The binder covers a mostly helical surface of its target, where hydrophobic side chains lie among charged and polar ones. That target is a transcription elongation factor GreA/GreB C-terminal domain-containing protein from Candidatus Falkowbacteria, and the binder is a 63-residue minibinder that meets it with two helices. All structures and binding effects here are computed, not measured.

Target sequence: MNLIEEKEKLIEQLSAILDSKEKEAKKNSKIAQNMANEAEGAMISRYDTFKEEGQYLAGGLKKRHEEIKSQIMVFNKIKNTSLKVNEKVELFSIVNVEFNDGTIEQYFICLVLSGEKVNGKTIISLNTPLGKLLLGKKEGDEFVLKIQNKVREGEIVEIK

Starting binder sequence: NNPETPESPGYYSDVIDELKKLKMSLIDLALKTESDKELEAILKRIKRVRELLEEAEEKKRRA

Predicted complex (target, then binder):
Amino acid sequence: MNLIEEKEKLIEQLSAILDSKEKEAKKNSKIAQNMANEAEGAMISRYDTFKEEGQYLAGGLKKRHEEIKSQIMVFNKIKNTSLKVNEKVELFSIVNVEFNDGTIEQYFICLVLSGEKVNGKTIISLNTPLGKLLLGKKEGDEFVLKIQNKVREGEIVEIK
Amino acid sequence: NNPETPESPGYYSDVIDELKKLKMSLIDLALKTESDKELEAILKRIKRVRELLEEAEEKKRRA
């Protein structure tokens, strides 16, 4: 499978993951809303915070559903971008990094689903600290990743 | 009446208090859980706890 075909397959897989996450978030939001609606008519909610708690849960899960829909909207705007072999870290680059501890990691650069693992690659969204740090870098460039009390030094060994 | 029986008003008040605590713990867990499978299971448990609360409140009113 050539590189462009590999990227096309990754994009199809990310689309499928987003659709699955939206479907489940919608279902769970609906379950929570139904429970909130049932509490509205029950005598129990008069004597405790049951209705308010039900609305809090339903609101939180509705927000999670809206966040996934927002990611789908973003992804739909970018998924038809012409694919190429990239020479720098940018949208849809595949980036191989080596850390000073000998660890080798492979990233796929996107705008959604940061942290998701697909086909041995970790999705890195450009709006995350790591994504912002890597954006625009080239093969051979070094970077310092600071996470809480740990510092990791890395080198970009391949971009494609 | 024996105040130690499960049918006393004090017993149902204790059960109701414990079920309310469990309900809130499950709500907090649902909002923190990122797994869709775990979330669905937690929502079912919250629904079951609400059913048990309704039963306990009704039994308390009859005692």
């Amino acid at each position: 499978m050539n590189l462009i075909e590999e990227k096309e397959k990754l994009i199809e897989q990310l689309s499928a993951i987003l659709d699955s996450k939206e479907k489940e978030a919608k279902k769970n939001s609906k379950i929570a809303q139904n429970m909130a609606n049932e509490a509205e008519g029950a005598m129990i909610s008069r004597y405790d915070t049951f209705k308010e708690e039900g609305q809090y849960l339903a609101g939180g899960l509705k927000k999670r559903h809206e966040e996934i829909k927002s990611q789908i909207m973003v992804f739909n705007k970018i998924k038809n971008t012409s694919l190429k072999v990239n020479e720098k870290v940018e949208l849809f680059s595949i980036v191989n990094v080596e850390f000073n501890d000998g660890t080798i990691e492979q990233y796929f650069i996107c705008l959604v689903l940061s942290g998701e693992k697909v086909n041995g690659k970790t999705i890195i969204s450009l709006n995350t600290p790591l994504g912002k740090l890597l954006l625009g870098k080239k093969e051979g460039d070094e970077f310092v990743l600071k996470i809480q009390n740990k510092v990791r030094e890395g080198e970009i060994v391949e971009i494609k | 009446n024996n105040p130690e029986t499960p049918e006393s008003p004090g017993y149902y008040s204790d059960v109701i208090d414990e079920l309310k605590k469990l309900k809130m713990s499950l709500i907090d867990l649902a909002l923190k859980t990122e797994s869709d499978k775990e979330l669905e299971a937690i929502l079912k448990r919250i629904k079951r706890v609400r059913e048990l609360l309704e039963e306990a409140e009704e039994k308390k009113r009859r005692a």

Every edit is made in the binder, and each design is compared with the parent sequence, meaning the best design up to that point.

Ile27, in the binder's first helix, rests against the target's Leu57. True or false: changing Ile27 to Lys is predicted to make the binder hold the target less tightly than the parent sequence does. True, the modelled binding is weaker. The design has no reliable pose, so its contacts are unknown, but a charged side chain is probably a poor partner for leucine.

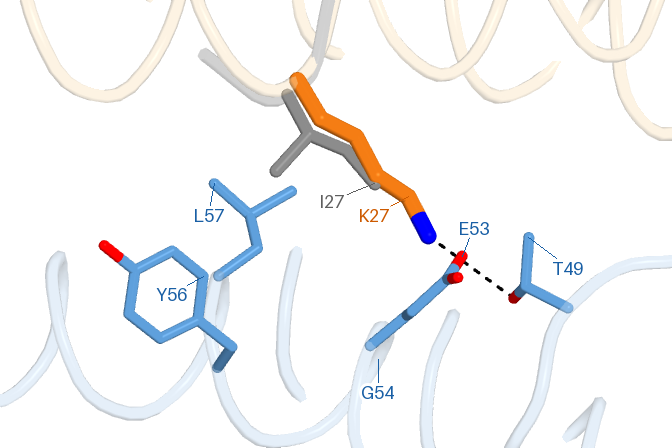
Ile27 to Lys near the target's Glu53, Tyr56 and Leu57, with the old side chain in gray, the new one in orange and target residues in blue. Throughout, dashed lines are the polar contacts of just the one model drawn; the description keeps to bonds found in a majority of the models.

Leu43, in the second helix, lies against the target's Asn28, Ile31, Leu57 and Leu61. Is Leu43 to Asp deleterious to predicted binding? Yes, it is. No dependable pose emerges. Burying a short, negatively charged side chain in this largely nonpolar patch would likely cost both packing and contact with water.

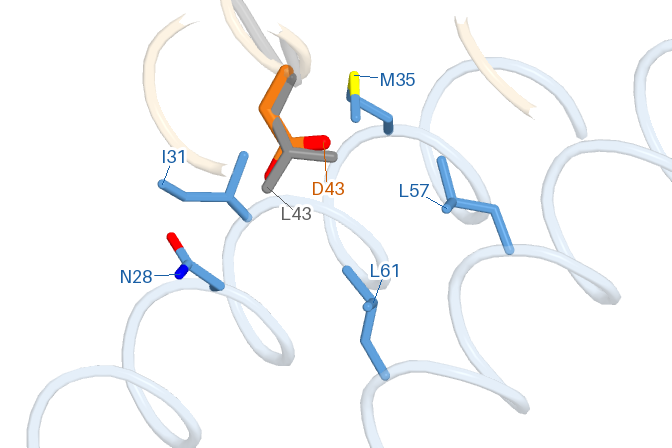
Leu43 to Asp, laid onto the parent's pose, with the target's Asn28, Ile31, Leu57 and Leu61.

Lys23, in the first helix, forms salt bridges with the target's Asp48 and Glu53 and touches its Phe50, while Ile27 and Leu43 share its Leu57. Would Lys23 to Trp, Ile27 to Lys and Leu43 to Tyr together change the expected binding? Yes, they weaken it, and the binder's placement is uncertain. Tryptophan cannot make salt bridges, but Lys27 is already unfavorable alone, so the other edits cannot be judged from this design.

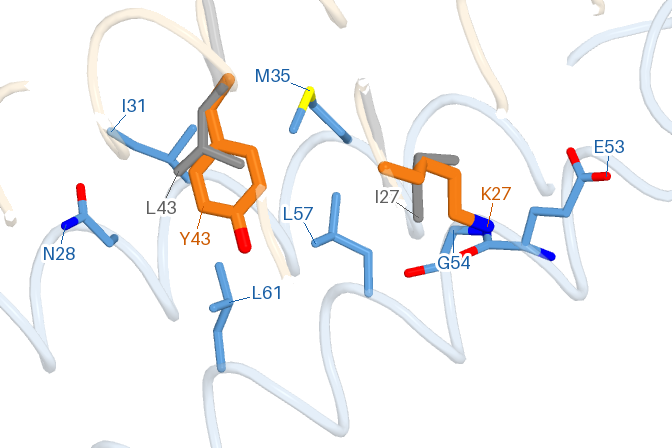
Leu43 to Tyr and Ile27 to Lys, laid onto the parent's pose, with the target's Ile31, Glu53, Leu57 and Leu61.

Ala30, in the first helix, makes a backbone hydrogen bond to the target's Arg64. True or false: Ala30 to Phe lowers the predicted affinity. True, it falls, and no trustworthy pose is found. A backbone bond needs no particular side chain, so the likelier problem is finding room for the ring.

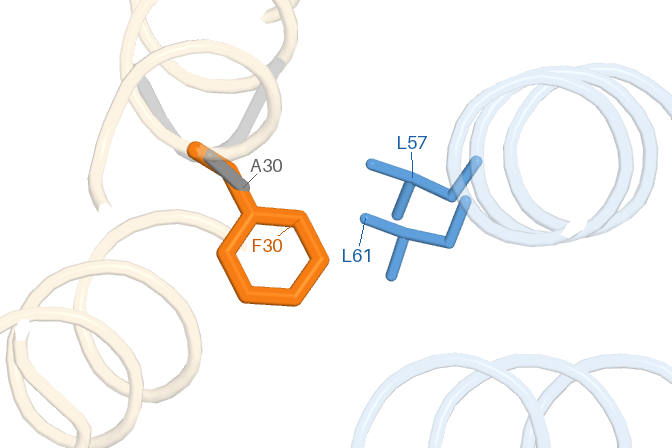
Ala30 to Phe beside the target's Leu57 and Leu61.

Glu40, in the second helix, forms a salt bridge with the target's Lys27 but also sits close to its like-charged Glu24. Is Glu40 to Arg deleterious to modelled binding? No, it is advantageous. Arg40 forms a salt bridge with the target's Glu24, hydrogen-bonds to its Asn28 and lies along its Lys27 and Ile31. Turning repulsion into attraction, with added packing from the long side chain, apparently outweighs the lost bridge. This design becomes the parent sequence.

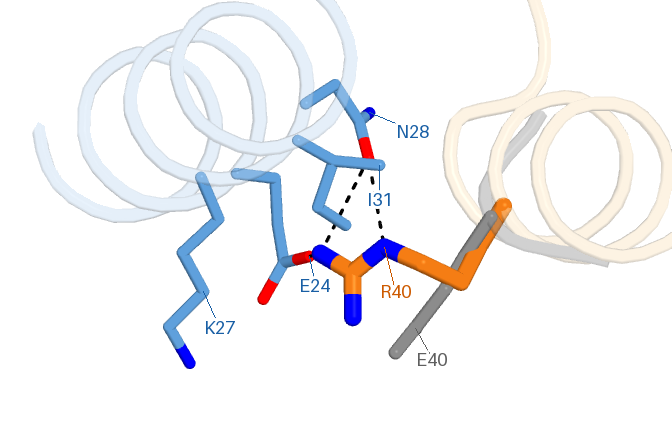
Glu40 to Arg among the target's Glu24, Lys27, Asn28 and Ile31.

Along the same helix, Leu39 touches the target's Asn28 and Leu61, Arg40 pairs with its Glu24, and Leu43 meets its Asn28, Ile31, Met35, Leu57 and Leu61. Would Leu39 to Thr, Arg40 to Thr and Leu43 to Glu alter the computed binding? Yes, it becomes much weaker, with no settled pose. The edits remove a salt bridge and two leucines while putting charge against nonpolar surface. Any of these could contribute.

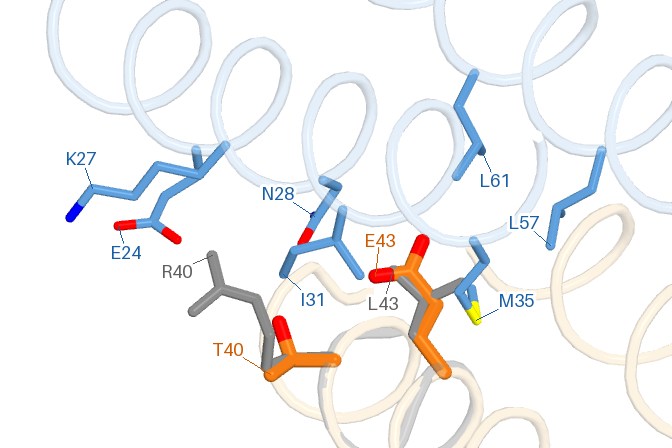
Leu43 to Glu and Arg40 to Thr, laid onto the parent's pose, with the target's Glu24, Ile31, Met35 and Leu57.

Leu31, in the first helix, nestles against the target's Tyr56, Leu57, Gly60 and Leu61. In the second helix, Lys47 only grazes the target's Met35 and Glu38, and Glu54 touches its Ile44. True or false: combining Leu31 to Asn, Lys47 to Phe and Glu54 to Ser loosens predicted binding. True, and by a wide margin. The pose is unreliable. Losing the well-packed leucine is a plausible cause, though this design does not isolate it.

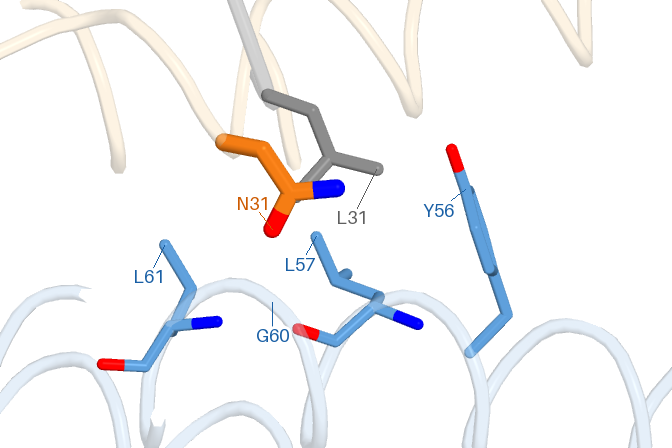
Leu31 to Asn by the target's Tyr56, Leu57, Gly60 and Leu61.

Leu43 still fills the patch around the target's Ile31, Met35, Leu57 and Leu61. Is Leu43 to His deleterious to predicted binding? Yes, severely, and the binder cannot be placed with confidence. While position 43 faces this patch, a flat polar ring seems a poor substitute for leucine.

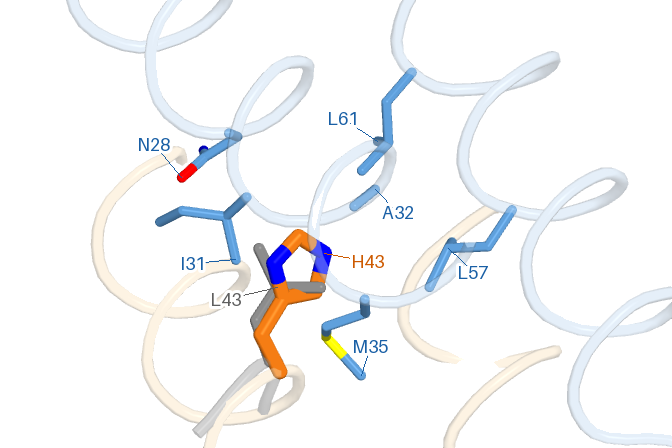
Leu43 to His with the target's Asn28, Ile31, Met35, Leu57 and Leu61.

Asp28, in the first helix, just brushes the target's Tyr56. In the second, Asp36 touches the target's Glu24, and Leu39 its Asn28 and Leu61. Would Asp28 to Lys, Asp36 to Glu and Leu39 to Tyr make the modelled binding any different? Yes, far weaker, without a convincing pose. Glu36 keeps a negative charge near the target's Glu24, and Tyr39 may crowd its neighbors, but the effects cannot be separated.

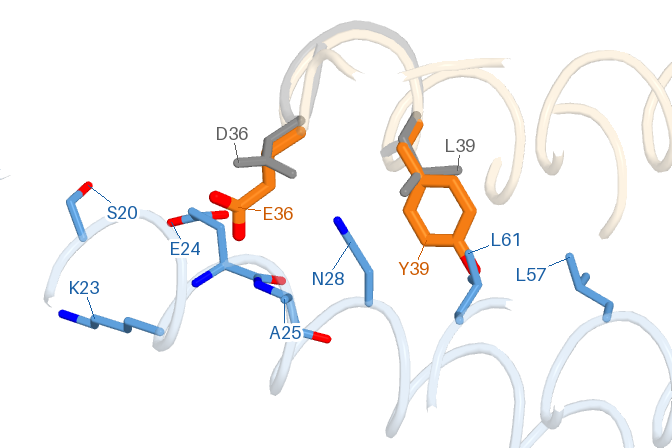
Leu39 to Tyr and Asp36 to Glu, laid onto the parent's pose, with the target's Glu24, Asn28 and Leu61.

Glu54, toward the far end of the second helix, leans on the target's Ile44. True or false: Glu54 to Gln is expected to bind less tightly than the parent sequence. False; predicted binding is roughly equal. Gln54 keeps no consistent contact with the target, which suggests that the glutamate adds little here. The parent sequence stays as it is.

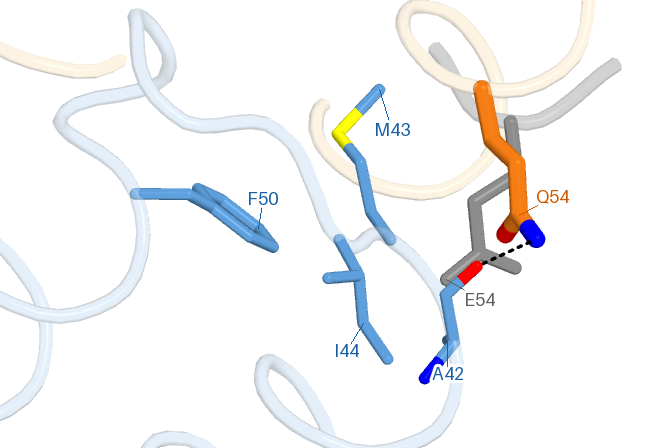
Glu54 to Gln near the target's Met43, Ile44 and Phe50.

Met24, in the first helix, lies against the target's Glu53. Is Met24 to Arg deleterious to computed binding? No, it is neutral, and the edit is not kept. Arg24 preserves the packing and adds a salt bridge to that glutamate. Exposed ion pairs often gain little because water competes for both charges, which may apply here.

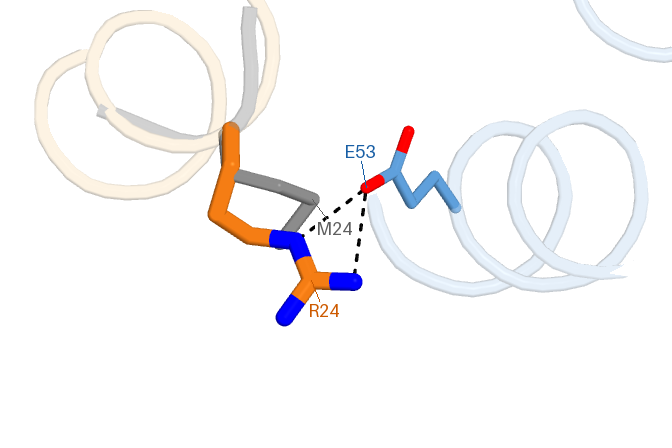
Met24 to Arg next to the target's Glu53.

Leu31 sits among the target's Tyr56, Leu57, Gly60 and Leu61. Would Leu31 to Phe leave the binder with a different predicted affinity? Yes, a lower one. Phe31 retains the other partners but loses Leu61, and the binder's Ile27 comes off the target's Leu57. The rigid ring seems to fit less well and disturb the neighboring packing, so being hydrophobic is not enough.

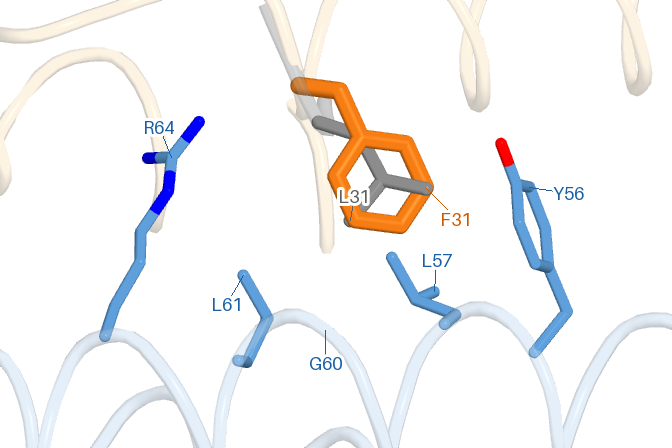
Leu31 to Phe with the target's Tyr56, Leu57, Gly60, Leu61 and Arg64.

Ala30 reaches the target's Arg64 through a backbone hydrogen bond. True or false: Ala30 to Trp reduces modelled binding. True, it drops sharply, and no credible pose remains. Tryptophan is larger than phenylalanine and costs more relative to its parent, consistent with a position that has little spare room.

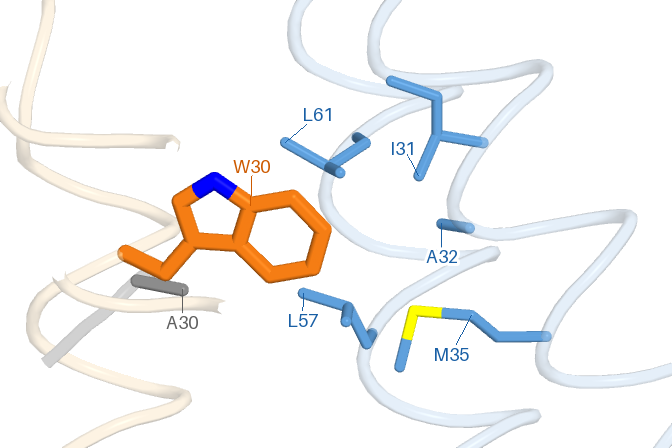
Ala30 to Trp near the target's Ile31, Met35, Leu57 and Leu61.

Asp36, at the start of the second helix, presses against the target's Glu24. Is Asp36 to Ser deleterious to predicted binding? No, it is highly advantageous. Ser36 hydrogen-bonds to that glutamate through both side chain and backbone, so a small neutral donor probably relieves repulsion between two acids.

The wider interface shifts too. The binder's Glu34 gains a salt bridge to the target's Lys21, and its Lys23 settles against the target's Glu53. The binder's Ala30 trades the target's Arg64 for Leu57, while its Ile27 and Leu31 leave the target's Leu57 and Leu61, respectively. This design becomes the parent sequence, carrying Ser36 and Arg40.

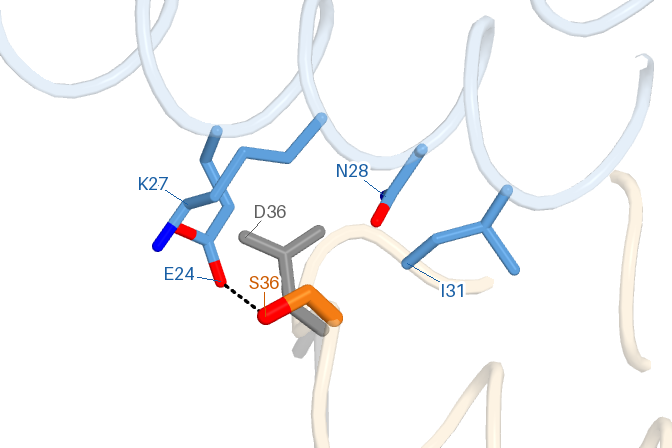
Asp36 to Ser, with the earlier binder laid onto the new pose, beside the target's Glu24, Lys27 and Asn28.

Ile27 now lies against the target's Glu53 and Tyr56. Would Ile27 to Phe change the expected binding? Yes, it weakens it. Phe27 reaches the target's Met35, Glu53 and Leu57. The binder's Arg50 gains a salt bridge to the target's Asp48, while its Glu54 loses the target's Tyr47. These exchanges do not clearly explain the decline.

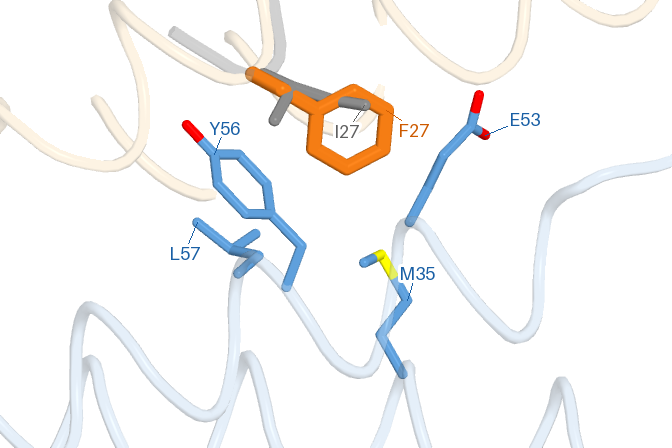
Ile27 to Phe with the target's Met35, Glu53, Tyr56 and Leu57.

In the same parent sequence, Ile27 touches the target's Glu53 and Tyr56, Asp28 has no lasting partner, and Leu43 touches only the target's Met35. True or false: Ile27 to Phe, Asp28 to Ala and Leu43 to His together give weaker predicted binding. False; the modelled binding is tighter. Phe27 lies against the target's Phe50, Glu53 and Leu57, and His43 keeps the target's Met35 while hydrogen-bonding to its Glu38. Ala28 makes no regular contact.

Elsewhere, the binder's Lys23, Ile46 and Glu57 gain contacts with the target's Thr49, Phe50 and Arg46, respectively, while its Leu31, Leu39 and Arg50 lose the target's Tyr56, Leu61 and Glu53. Histidine may suit position 43 now because it has a polar partner in the shifted pose. Since Phe27 is unfavorable alone and His43 is unfavorable in an earlier parent, the credit belongs to the combination. All three edits enter the parent sequence.

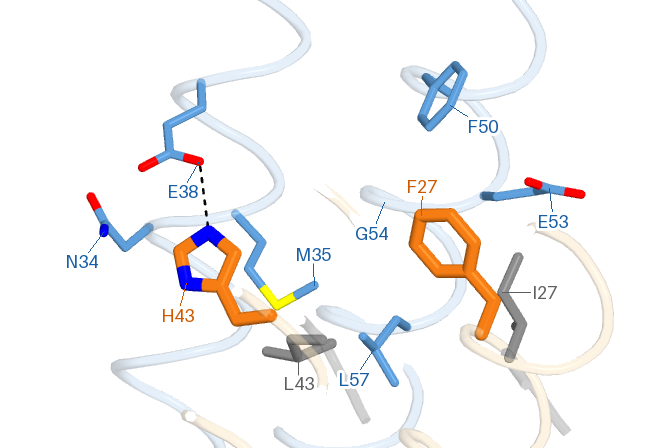
Ile27 to Phe and Leu43 to His with the target's Met35, Glu38, Phe50, Glu53 and Leu57.

Phe27 now spans the target's Phe50, Glu53 and Leu57. Is Phe27 to Leu deleterious to computed binding? Yes, strongly. Leu27 holds on to Glu53 alone. The binder's Lys23, Ile46 and Glu54 lose the target's Thr49, Phe50 and Tyr47, although its Leu31 and Leu39 regain the target's Tyr56 and Leu61. Alongside Ala28 and His43, the ring appears to bridge a gap that leucine cannot.

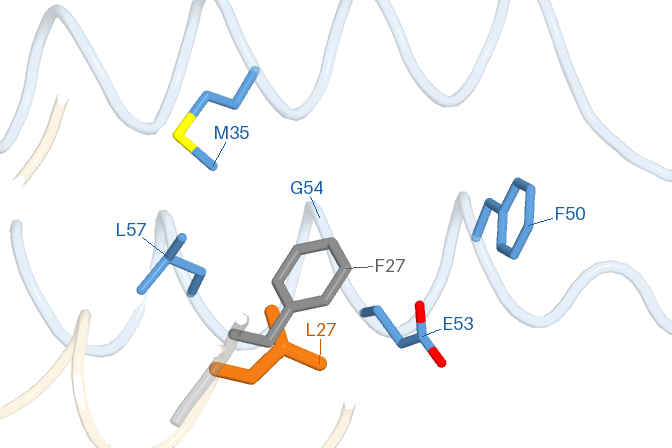
Phe27 to Leu with the target's Phe50, Glu53 and Leu57.

Lys32, at the end of the first helix, only skims the target's Arg64. Would Lys32 to Arg make any difference to predicted binding? No, essentially none, and it is not kept. Arg32 is just as marginal, as might be expected when the charge is unchanged. The binder's Glu54 and Glu57 lose the target's Tyr47, and its Glu57 also loses the bridge to the target's Arg46, with no evident cost.

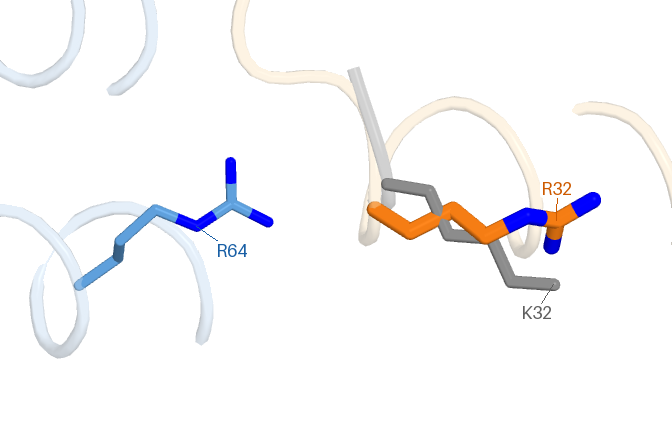
Lys32 to Arg near the target's Arg64.

The best design overall carries Ile27 to Phe, Asp28 to Ala, Asp36 to Ser, Glu40 to Arg and Leu43 to His. It is predicted to bind far better than the starting binder, with a confidently modelled interface.

Final binder sequence: NNPETPESPGYYSDVIDELKKLKMSLFALALKTESSKELRAIHKRIKRVRELLEEAEEKKRRA

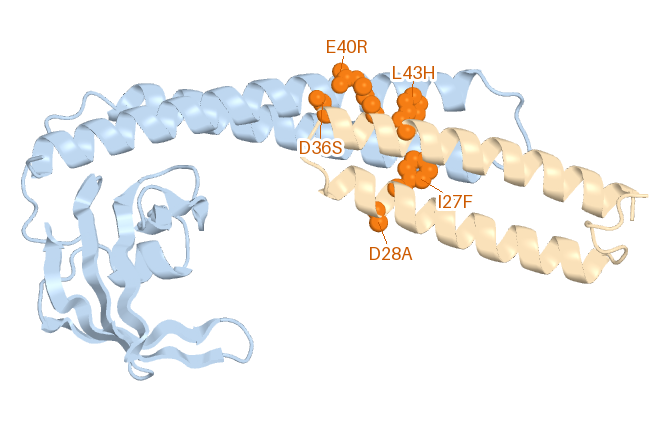
The whole final complex, with the target in pale blue, the binder in pale orange and side chains that differ from the start as orange spheres.

The predictions favor a binder that covers the target's Ile31, Met35, Phe50 and Leu57 with closely fitted side chains. In the final arrangement, that means an aromatic ring at binder position 27, accompanied by Ala28 and by His43, which reaches the target's Glu38. The binder's small Ala30 and aliphatic Leu31 meet the target's Leu57, its Leu39 meets Ile31, and its Ile46, Arg50 and Leu53 gather on Phe50.

Near the target's Glu24, the predictions favor removing negative charge, with a small hydrogen-bond donor at binder position 36 and arginine at 40, although that arginine ends up simply packing against the target's Ile31. The binder's Lys23 and Glu34 supply complementary charges for the target's Glu53 and Lys21. The edits tried at binder positions 24, 32 and 54 make little modelled difference on their own.

The predictions disfavor bulky rings at binder positions 30 and 31, and charges at 27 or 43 where these face nonpolar surface. They also warn against judging a side chain apart from its setting, since phenylalanine at 27 and histidine at 43 are favored only in the combination that has both.